# A nanobody against a dinitrogenase iron-molybdenum cofactor biosynthesis protein

Target, a bacterial dinitrogenase iron-molybdenum cofactor biosynthesis protein: MIVAIATTGDSLNSACDPRFGRAENFLLIDSETDNIIDTIKNPNVSAGGGAGINTSQMLANRGVNVVIAGAVGPNSFGVLREANIAMYSSAGFSTVKEAYEAFKSGKLQQITNPGGAGRFH

Starting nanobody, numbered sequentially along the chain: QVQLVESGGGLVQAEGSLRLSCLVSGDIFNIGFLGWYRQAPGKQREFVARIFSDGDTKYADSVRGRFTISKDNSKKTLYLQMGSLQPEDTAVYYCRLQGRRSYWGQGTQVTVSS

Folding the sequences together gives this model.
Amino acid sequence: MIVAIATTGDSLNSACDPRFGRAENFLLIDSETDNIIDTIKNPNVSAGGGAGINTSQMLANRGVNVVIAGAVGPNSFGVLREANIAMYSSAGFSTVKEAYEAFKSGKLQQITNPGGAGRFH
Amino acid sequence: QVQLVESGGGLVQAEGSLRLSCLVSGDIFNIGFLGWYRQAPGKQREFVARIFSDGDTKYADSVRGRFTISKDNSKKTLYLQMGSLQPEDTAVYYCRLQGRRSYWGQGTQVTVSS
């Protein structure tokens, strides 16, 4: 599986980025080898609109099977689900390495419903 | 069904060149990425080169500048042009298609003699 982890840097020791559509970078890890296969600088960081949809499409085109990020909005959730990309929360984990290891051990919470702006009222 | 068939391997002298081909059969070719991996005897399979559906490419440091990955969408074929070959490049070379799942070829032997 190809696991994309939202991050503010370019290494396993970098912080998780709680954003999805406007995350600074994605670190792509091949879970069959545990090797980093790419670091993507997200072109959608400063997008005026549609960042979540564009980021979702970009990751699908890169062969991503799993996304680890903070919140995923309804439009992004829809695109990722149609692409059969599983979504997991990085909440509670500070680094890419910690989130990735938690994913491998089954400790990450799966995102099974779209998050939205009113979710925390 | 998806099948990947590598060809173009063989014996070559050091500093020589080879071109590997990988024919992809089935309905999926230009989604996710295509790549080359290699496995020398007694070693783990290692990444060589990758081309994404948008044309972006990545190379292992050990082959950067010597190998070129490319694809022909109309022929559903992935290529690896290998130049300046060294004995350390001796391995079985595998092509991979990564989309909703991974598909692997059976491999082609490349042997570089000194």

All structures and binding changes here come from computational prediction, not from laboratory measurement.

## Step 1: F52Y

The binder's F52, in CDR2, has no assignable partners, because the starting nanobody cannot be placed reliably on the target. With F52Y, the predicted association improves. The tyrosine lies against target R62 and hydrogen-bonds to target D38, so its hydroxyl probably supplies an anchor. This variant becomes the template, the best design so far.

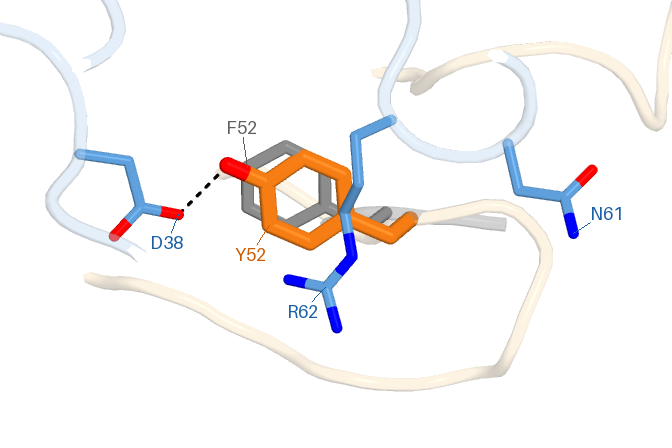
F52Y near target D38, N61 and R62, with the old side chain gray, the new one orange and target residues blue. Only one of the repeated predictions is pictured each time, with dashes for its possible hydrogen bonds; the text goes by what most predictions agree on, which may be fewer bonds.

## Step 2: L34I/Q98F/R100W

In CDR1, L34 has no lasting target contact. In CDR3, Q98 touches target I2 and hydrogen-bonds to G63 and N65, while R100 meets target N65 and N84. Carrying L34I/Q98F/R100W, the modelled complex appears more stable than the template.

I34 stays out of the interface and F98 rests on target I2. W100 spreads over target M1, N65, V66 and A86 and hydrogen-bonds to the N84 backbone. Greater nonpolar burial may be responsible, though this step cannot apportion credit. All three changes are kept.

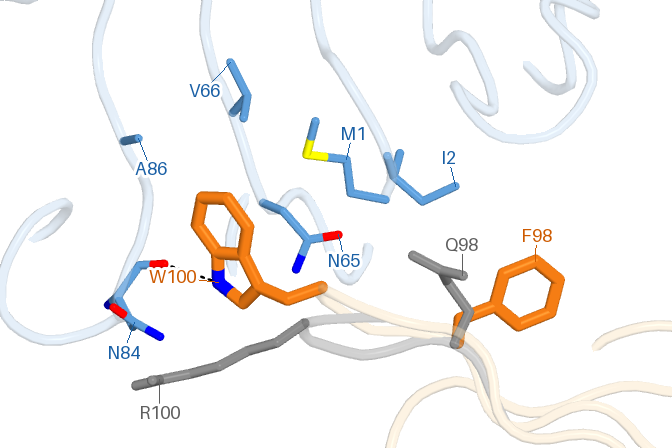
Q98F and R100W near target M1, I2, N65, V66, N84 and A86, with the old binder laid onto the new pose.

## Step 3: F29S

The binder's F29, in CDR1, makes no persistent contact with the target. Relative to the template, F29S is predicted to strongly disfavor complex formation. The serine makes none either, but R96 loses its salt bridge to target E32, and W100 leaves target V66 and A86. An indirect effect on loop shape is possible; the contacts do not settle it. The template stays.

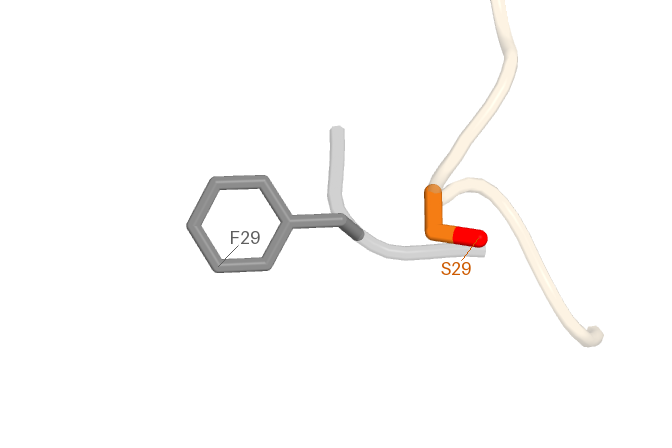
F29S, with the old binder laid onto the new pose and no target residue near enough to draw.

## Step 4: R50N/G99S/W100Y

R50, in CDR2, lies against target I37 and hydrogen-bonds to its backbone. G99 grazes target M1 and N65, and W100 covers the patch around them. Binding-wise, the R50N/G99S/W100Y variant is predicted to be severely impaired. The binder shifts, N50 hardly reaches I37, and neither S99 nor Y100 holds a contact. Weakening both loops' footholds together probably explains the result, and the changes are dropped.

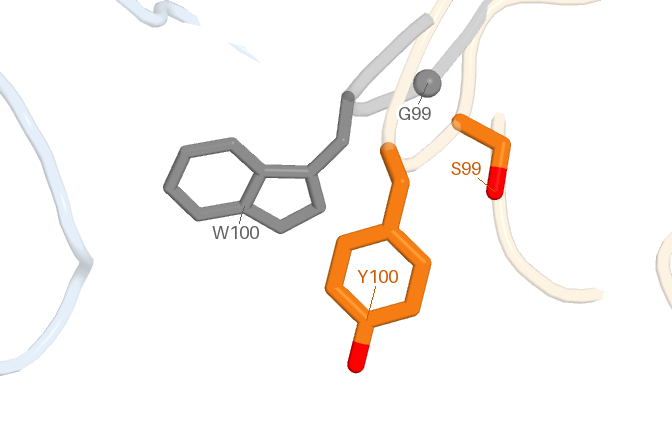
G99S and W100Y, with the old binder laid onto the new pose and no target residue within drawing range.

## Step 5: Y52F

The binder's Y52 hydrogen-bonds to target D38 and leans on target R62. Taken on its own, Y52F appears to disfavor binding in the model. Phenylalanine touches both residues but cannot make the hydrogen bond, which again points to the hydroxyl as the useful part. Tyrosine stays.

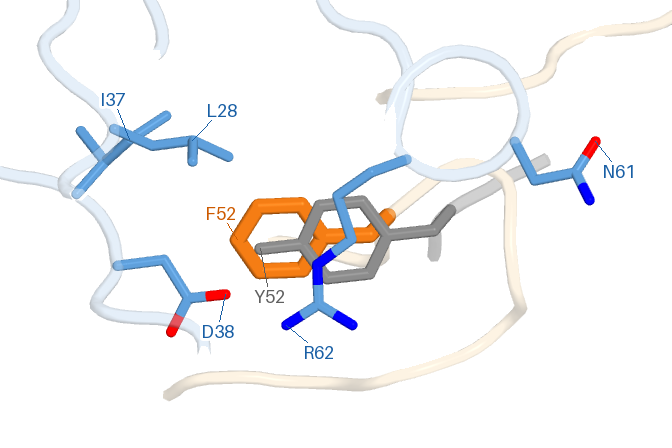
Y52F beside target L28, I37, D38, N61 and R62.

## Step 6: W100R

W100 covers target M1, N65, V66 and A86 and bonds to the target's N84 backbone. With W100R, the predicted association deteriorates sharply. Arginine preserves the hydrogen bond but gives up the packing, so the broad indole surface seems to be what counts. This supports a real contribution from tryptophan in step 2, and it remains.

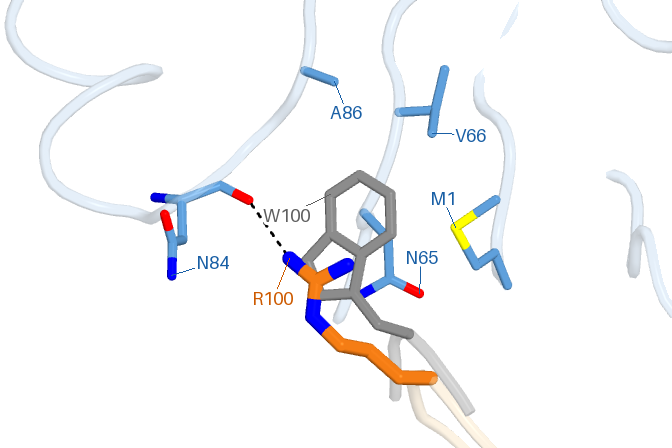
W100R beside target M1, N65, V66, N84 and A86.

## Step 7: D54A/G99R/S102T

D54, in CDR2, touches target N61. In CDR3, G99 skims target M1 and N65, and S102 hydrogen-bonds to target E32. Carrying D54A/G99R/S102T, the computed complex appears far less stable than the template. No reliable placement emerges. Arginine may crowd the glycine's site, but no single change can be blamed, and none is kept.

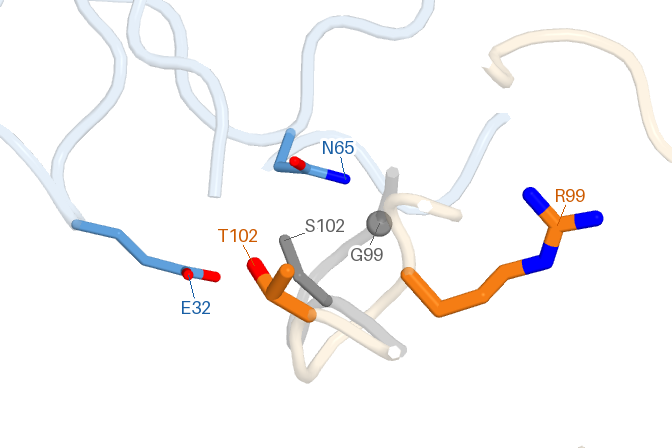
G99R and S102T near target E32 and N65, with the variant laid onto the template's pose.

## Step 8: W100T

The template's W100 lies across target M1, N65, V66 and A86. Relative to the template, W100T is expected to greatly disfavor complex formation. Threonine only brushes M1 and N65, and is presumably too short to cover this patch. Tryptophan is retained.

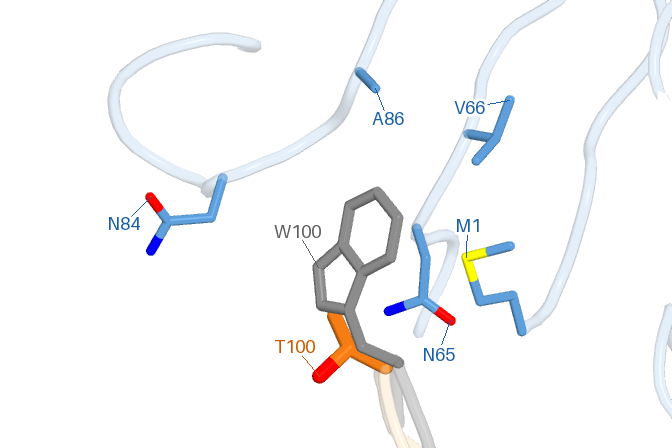
W100T with target M1, N65, V66, N84 and A86.

## Step 9: D54N/D56W/F98K

D54 touches target N61, D56 forms a salt bridge with target R62, and F98 sits on target I2. The D54N/D56W/F98K variant is heavily impaired in predicted binding and cannot be positioned with confidence. Lysine against a nonpolar residue is one plausible cause, and lost negative charge near R62 another. The template is unchanged.

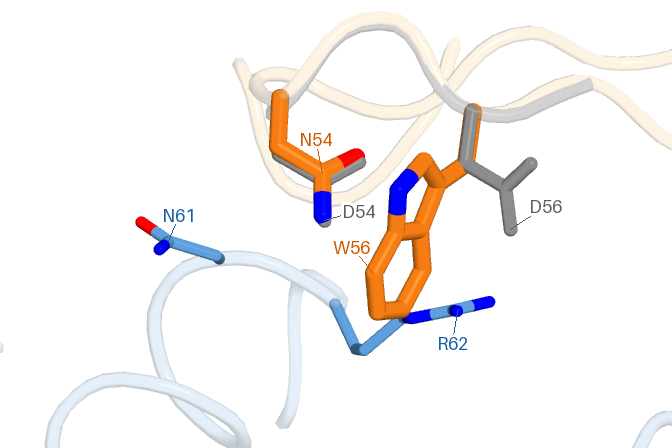
D54N and D56W near target N61 and R62, with the variant laid onto the template's pose.

## Step 10: F29S/N30R/S53G

The binder's F29 and N30 have no steady partners, and S53, in CDR2, just reaches target N61. Taken together, F29S/N30R/S53G appears to favor predicted binding by a wide margin.

The new residues themselves add no contacts. Elsewhere, F33 gains target L28, F98 gains target I37, and R50 forms a salt bridge with target D38. Glycine's flexibility may let the binder seat better, but that is untested. Since F29S alone fared badly, the benefit probably depends on one or both of its companions. The R96 and W100 contacts lost in step 3 disappear here too, so they seem dispensable. This is the new template.

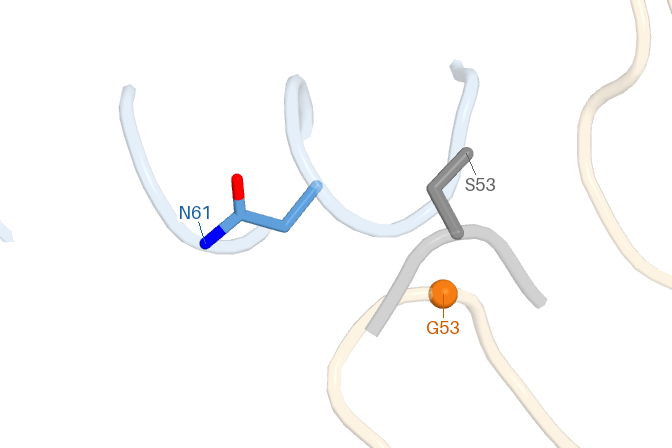
S53G next to target N61.

## Step 11: F33Y

F33, in CDR1, nestles against target I2, L28 and I37. With F33Y, the modelled association deteriorates greatly, leaving no dependable pose. The hydroxyl would probably be buried among aliphatic side chains, short of room or a hydrogen-bond partner, unlike the one at binder position 52. Phenylalanine stays.

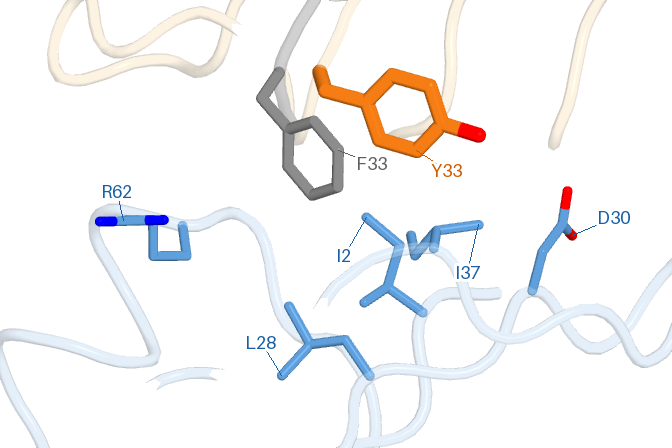
F33Y among target I2, L28, D30, I37 and R62.

## Step 12: D56A

The binder's D56, in CDR2, rests against target R62 in a salt bridge. Carrying D56A, the predicted complex appears more stable than the template. Alanine scarcely meets R62, but Y52 now reaches target L28, and K58 hydrogen-bonds to the target's T39 backbone. Removing a carboxylate from the neighborhood of target D38 may outweigh the lost bridge. D56A is carried forward.

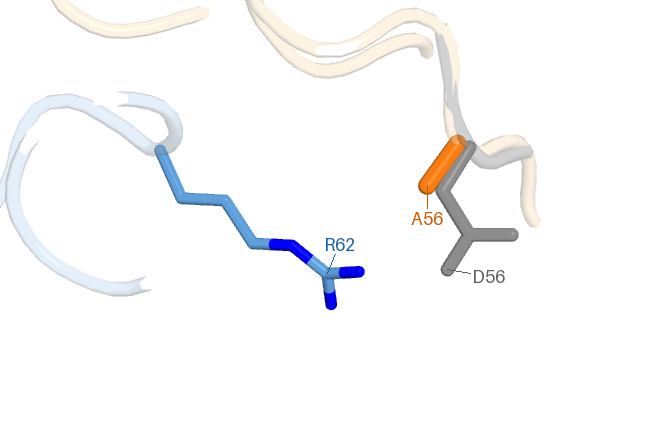
D56A next to target R62.

## Step 13: G32D/R50Q/S102N

G32, in CDR1, grazes target R62 and G63. R50 holds target I37 and D38, and the S102 backbone bonds to target E32. Relative to the template, G32D/R50Q/S102N is predicted to strongly disfavor complex formation. The binder moves, and the new residues make only glancing contacts. Glutamine cannot replace arginine's salt bridge, a likely contributor, though it is not isolated. These changes are discarded.

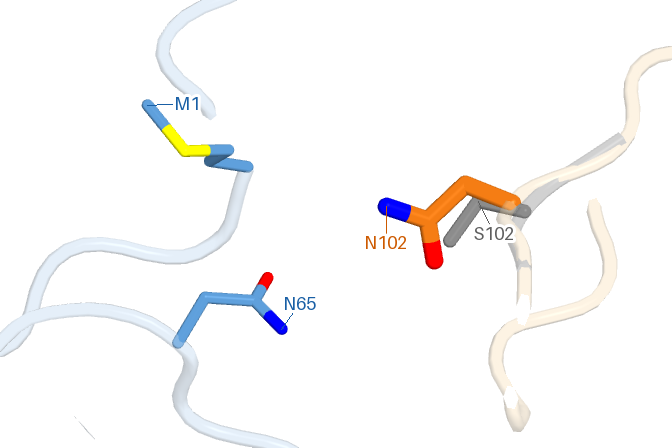
S102N near target M1 and N65, with the old binder laid onto the new pose.

## Step 14: A56D/F98Q/W100R

A56 brushes target R62, F98 contacts target I2, D30 and I37, and W100 lies on target M1 and N65. Binding-wise, the A56D/F98Q/W100R variant is predicted to be badly impaired.

In the shifted pose, Q98 regains hydrogen bonds to target G63 and N65, R100 makes only faint contacts, and D56 sits near the like-charged target D38. Polar bonds apparently cannot make up for lost aromatic packing and likely repulsion. The template stands.

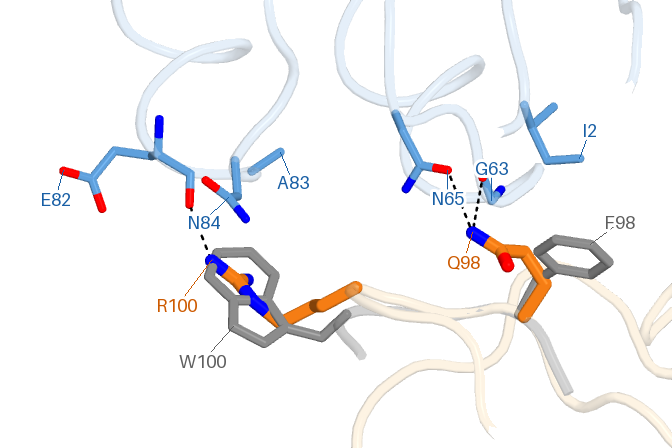
F98Q and W100R near target I2, G63, N65 and N84, with the old binder laid onto the new pose.

## Step 15: G32I/F98V/S102R

G32 sits lightly by target R62 and G63, F98 spans target I2, D30 and I37, and S102 bonds to target E32. As a set, G32I/F98V/S102R appears to disfavor binding severely in the model, and no trustworthy pose results. Added bulk at 32 or 102, or the missing ring at 98, could be responsible. None is adopted.

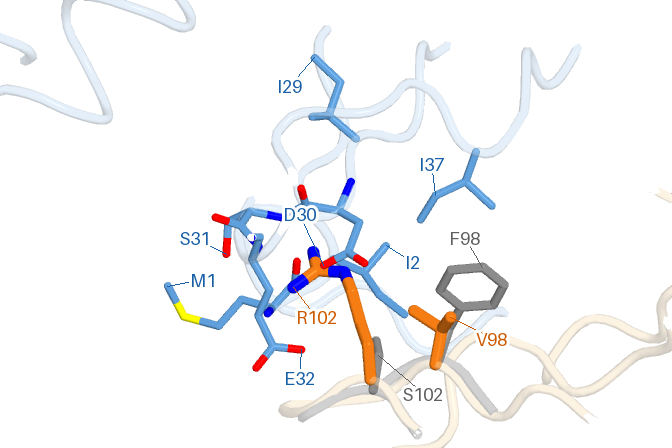
F98V and S102R near target I2, D30, E32 and I37, with the variant laid onto the template's pose.

## Step 16: F33V

The binder's F33 bridges target I2, L28 and I37. With F33V, the predicted association deteriorates, though less than tyrosine made it do in step 11. Valine reaches only I2, and R50 loses its salt bridge to target D38. Underfilling this nonpolar site seems easier to tolerate than adding a hydroxyl. F33 remains.

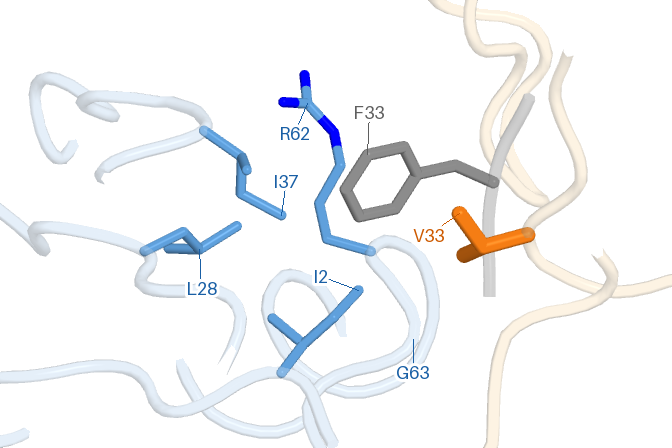
F33V among target I2, L28, I37, R62 and G63.

## Step 17: F33R/R50I/D54N

F33 occupies the target's I2, L28 and I37 cluster, R50 pairs with target D38, and D54 now pairs with target R62. Carrying F33R/R50I/D54N, the modelled complex appears much less stable than the template and has no well-defined placement. Putting charge in the nonpolar site while removing the charges behind those salt bridges probably explains it. The changes are rejected.

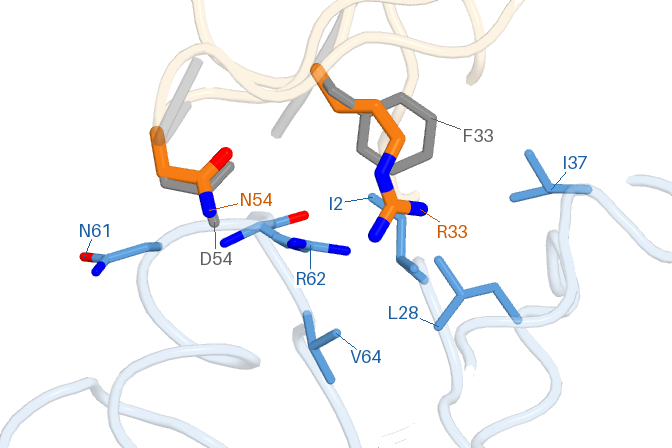
F33R and D54N near target I2, L28, I37, N61 and R62, with the variant laid onto the template's pose.

## The final design and what the target wants

The best design is the step 12 template, carrying F29S/N30R/L34I/F52Y/S53G/D56A/Q98F/R100W. It is predicted to bind far better than the start, with a confidently modelled interface.

Final sequence: QVQLVESGGGLVQAEGSLRLSCLVSGDISRIGFIGWYRQAPGKQREFVARIYGDGATKYADSVRGRFTISKDNSKKTLYLQMGSLQPEDTAVYYCRLFGWRSYWGQGTQVTVSS

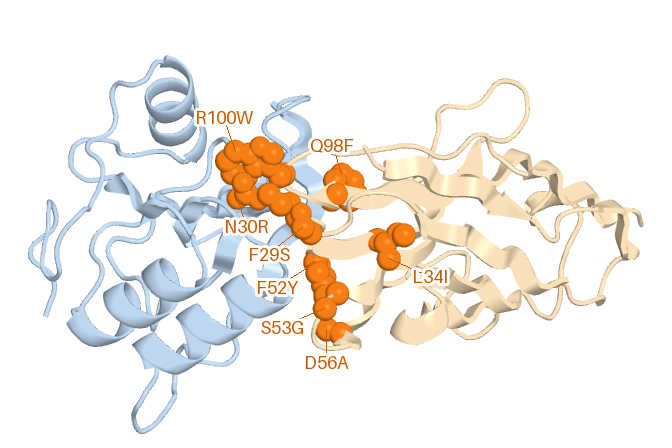
The final complex, with the target pale blue, the binder pale orange and side chains that differ from the start as orange spheres.

The predictions favor an aromatic center. Binder F33 and F98 share the target's strand surface formed by I2, L28 and I37, while W100 covers target M1 and N65. Single changes support phenylalanine at 33 and tryptophan at 100; position 98 was only changed in combination.

Around that center, they favor matched polar partners. Binder Y52 offers its hydroxyl to target D38, which also pairs with binder R50 and K58. Binder D54 pairs with target R62 and binder R96 with target D30, while the backbones of G53 and S102 bond to target N61 and E32. Apart from Y52, these roles rest on modelled contacts or combined changes.

The predictions argue against a hydroxyl or a smaller side chain at 33, arginine or threonine at 100, and phenylalanine at 52. They prefer alanine to aspartate at 56, even at the cost of a salt bridge, and support F29S only in the company of N30R/S53G.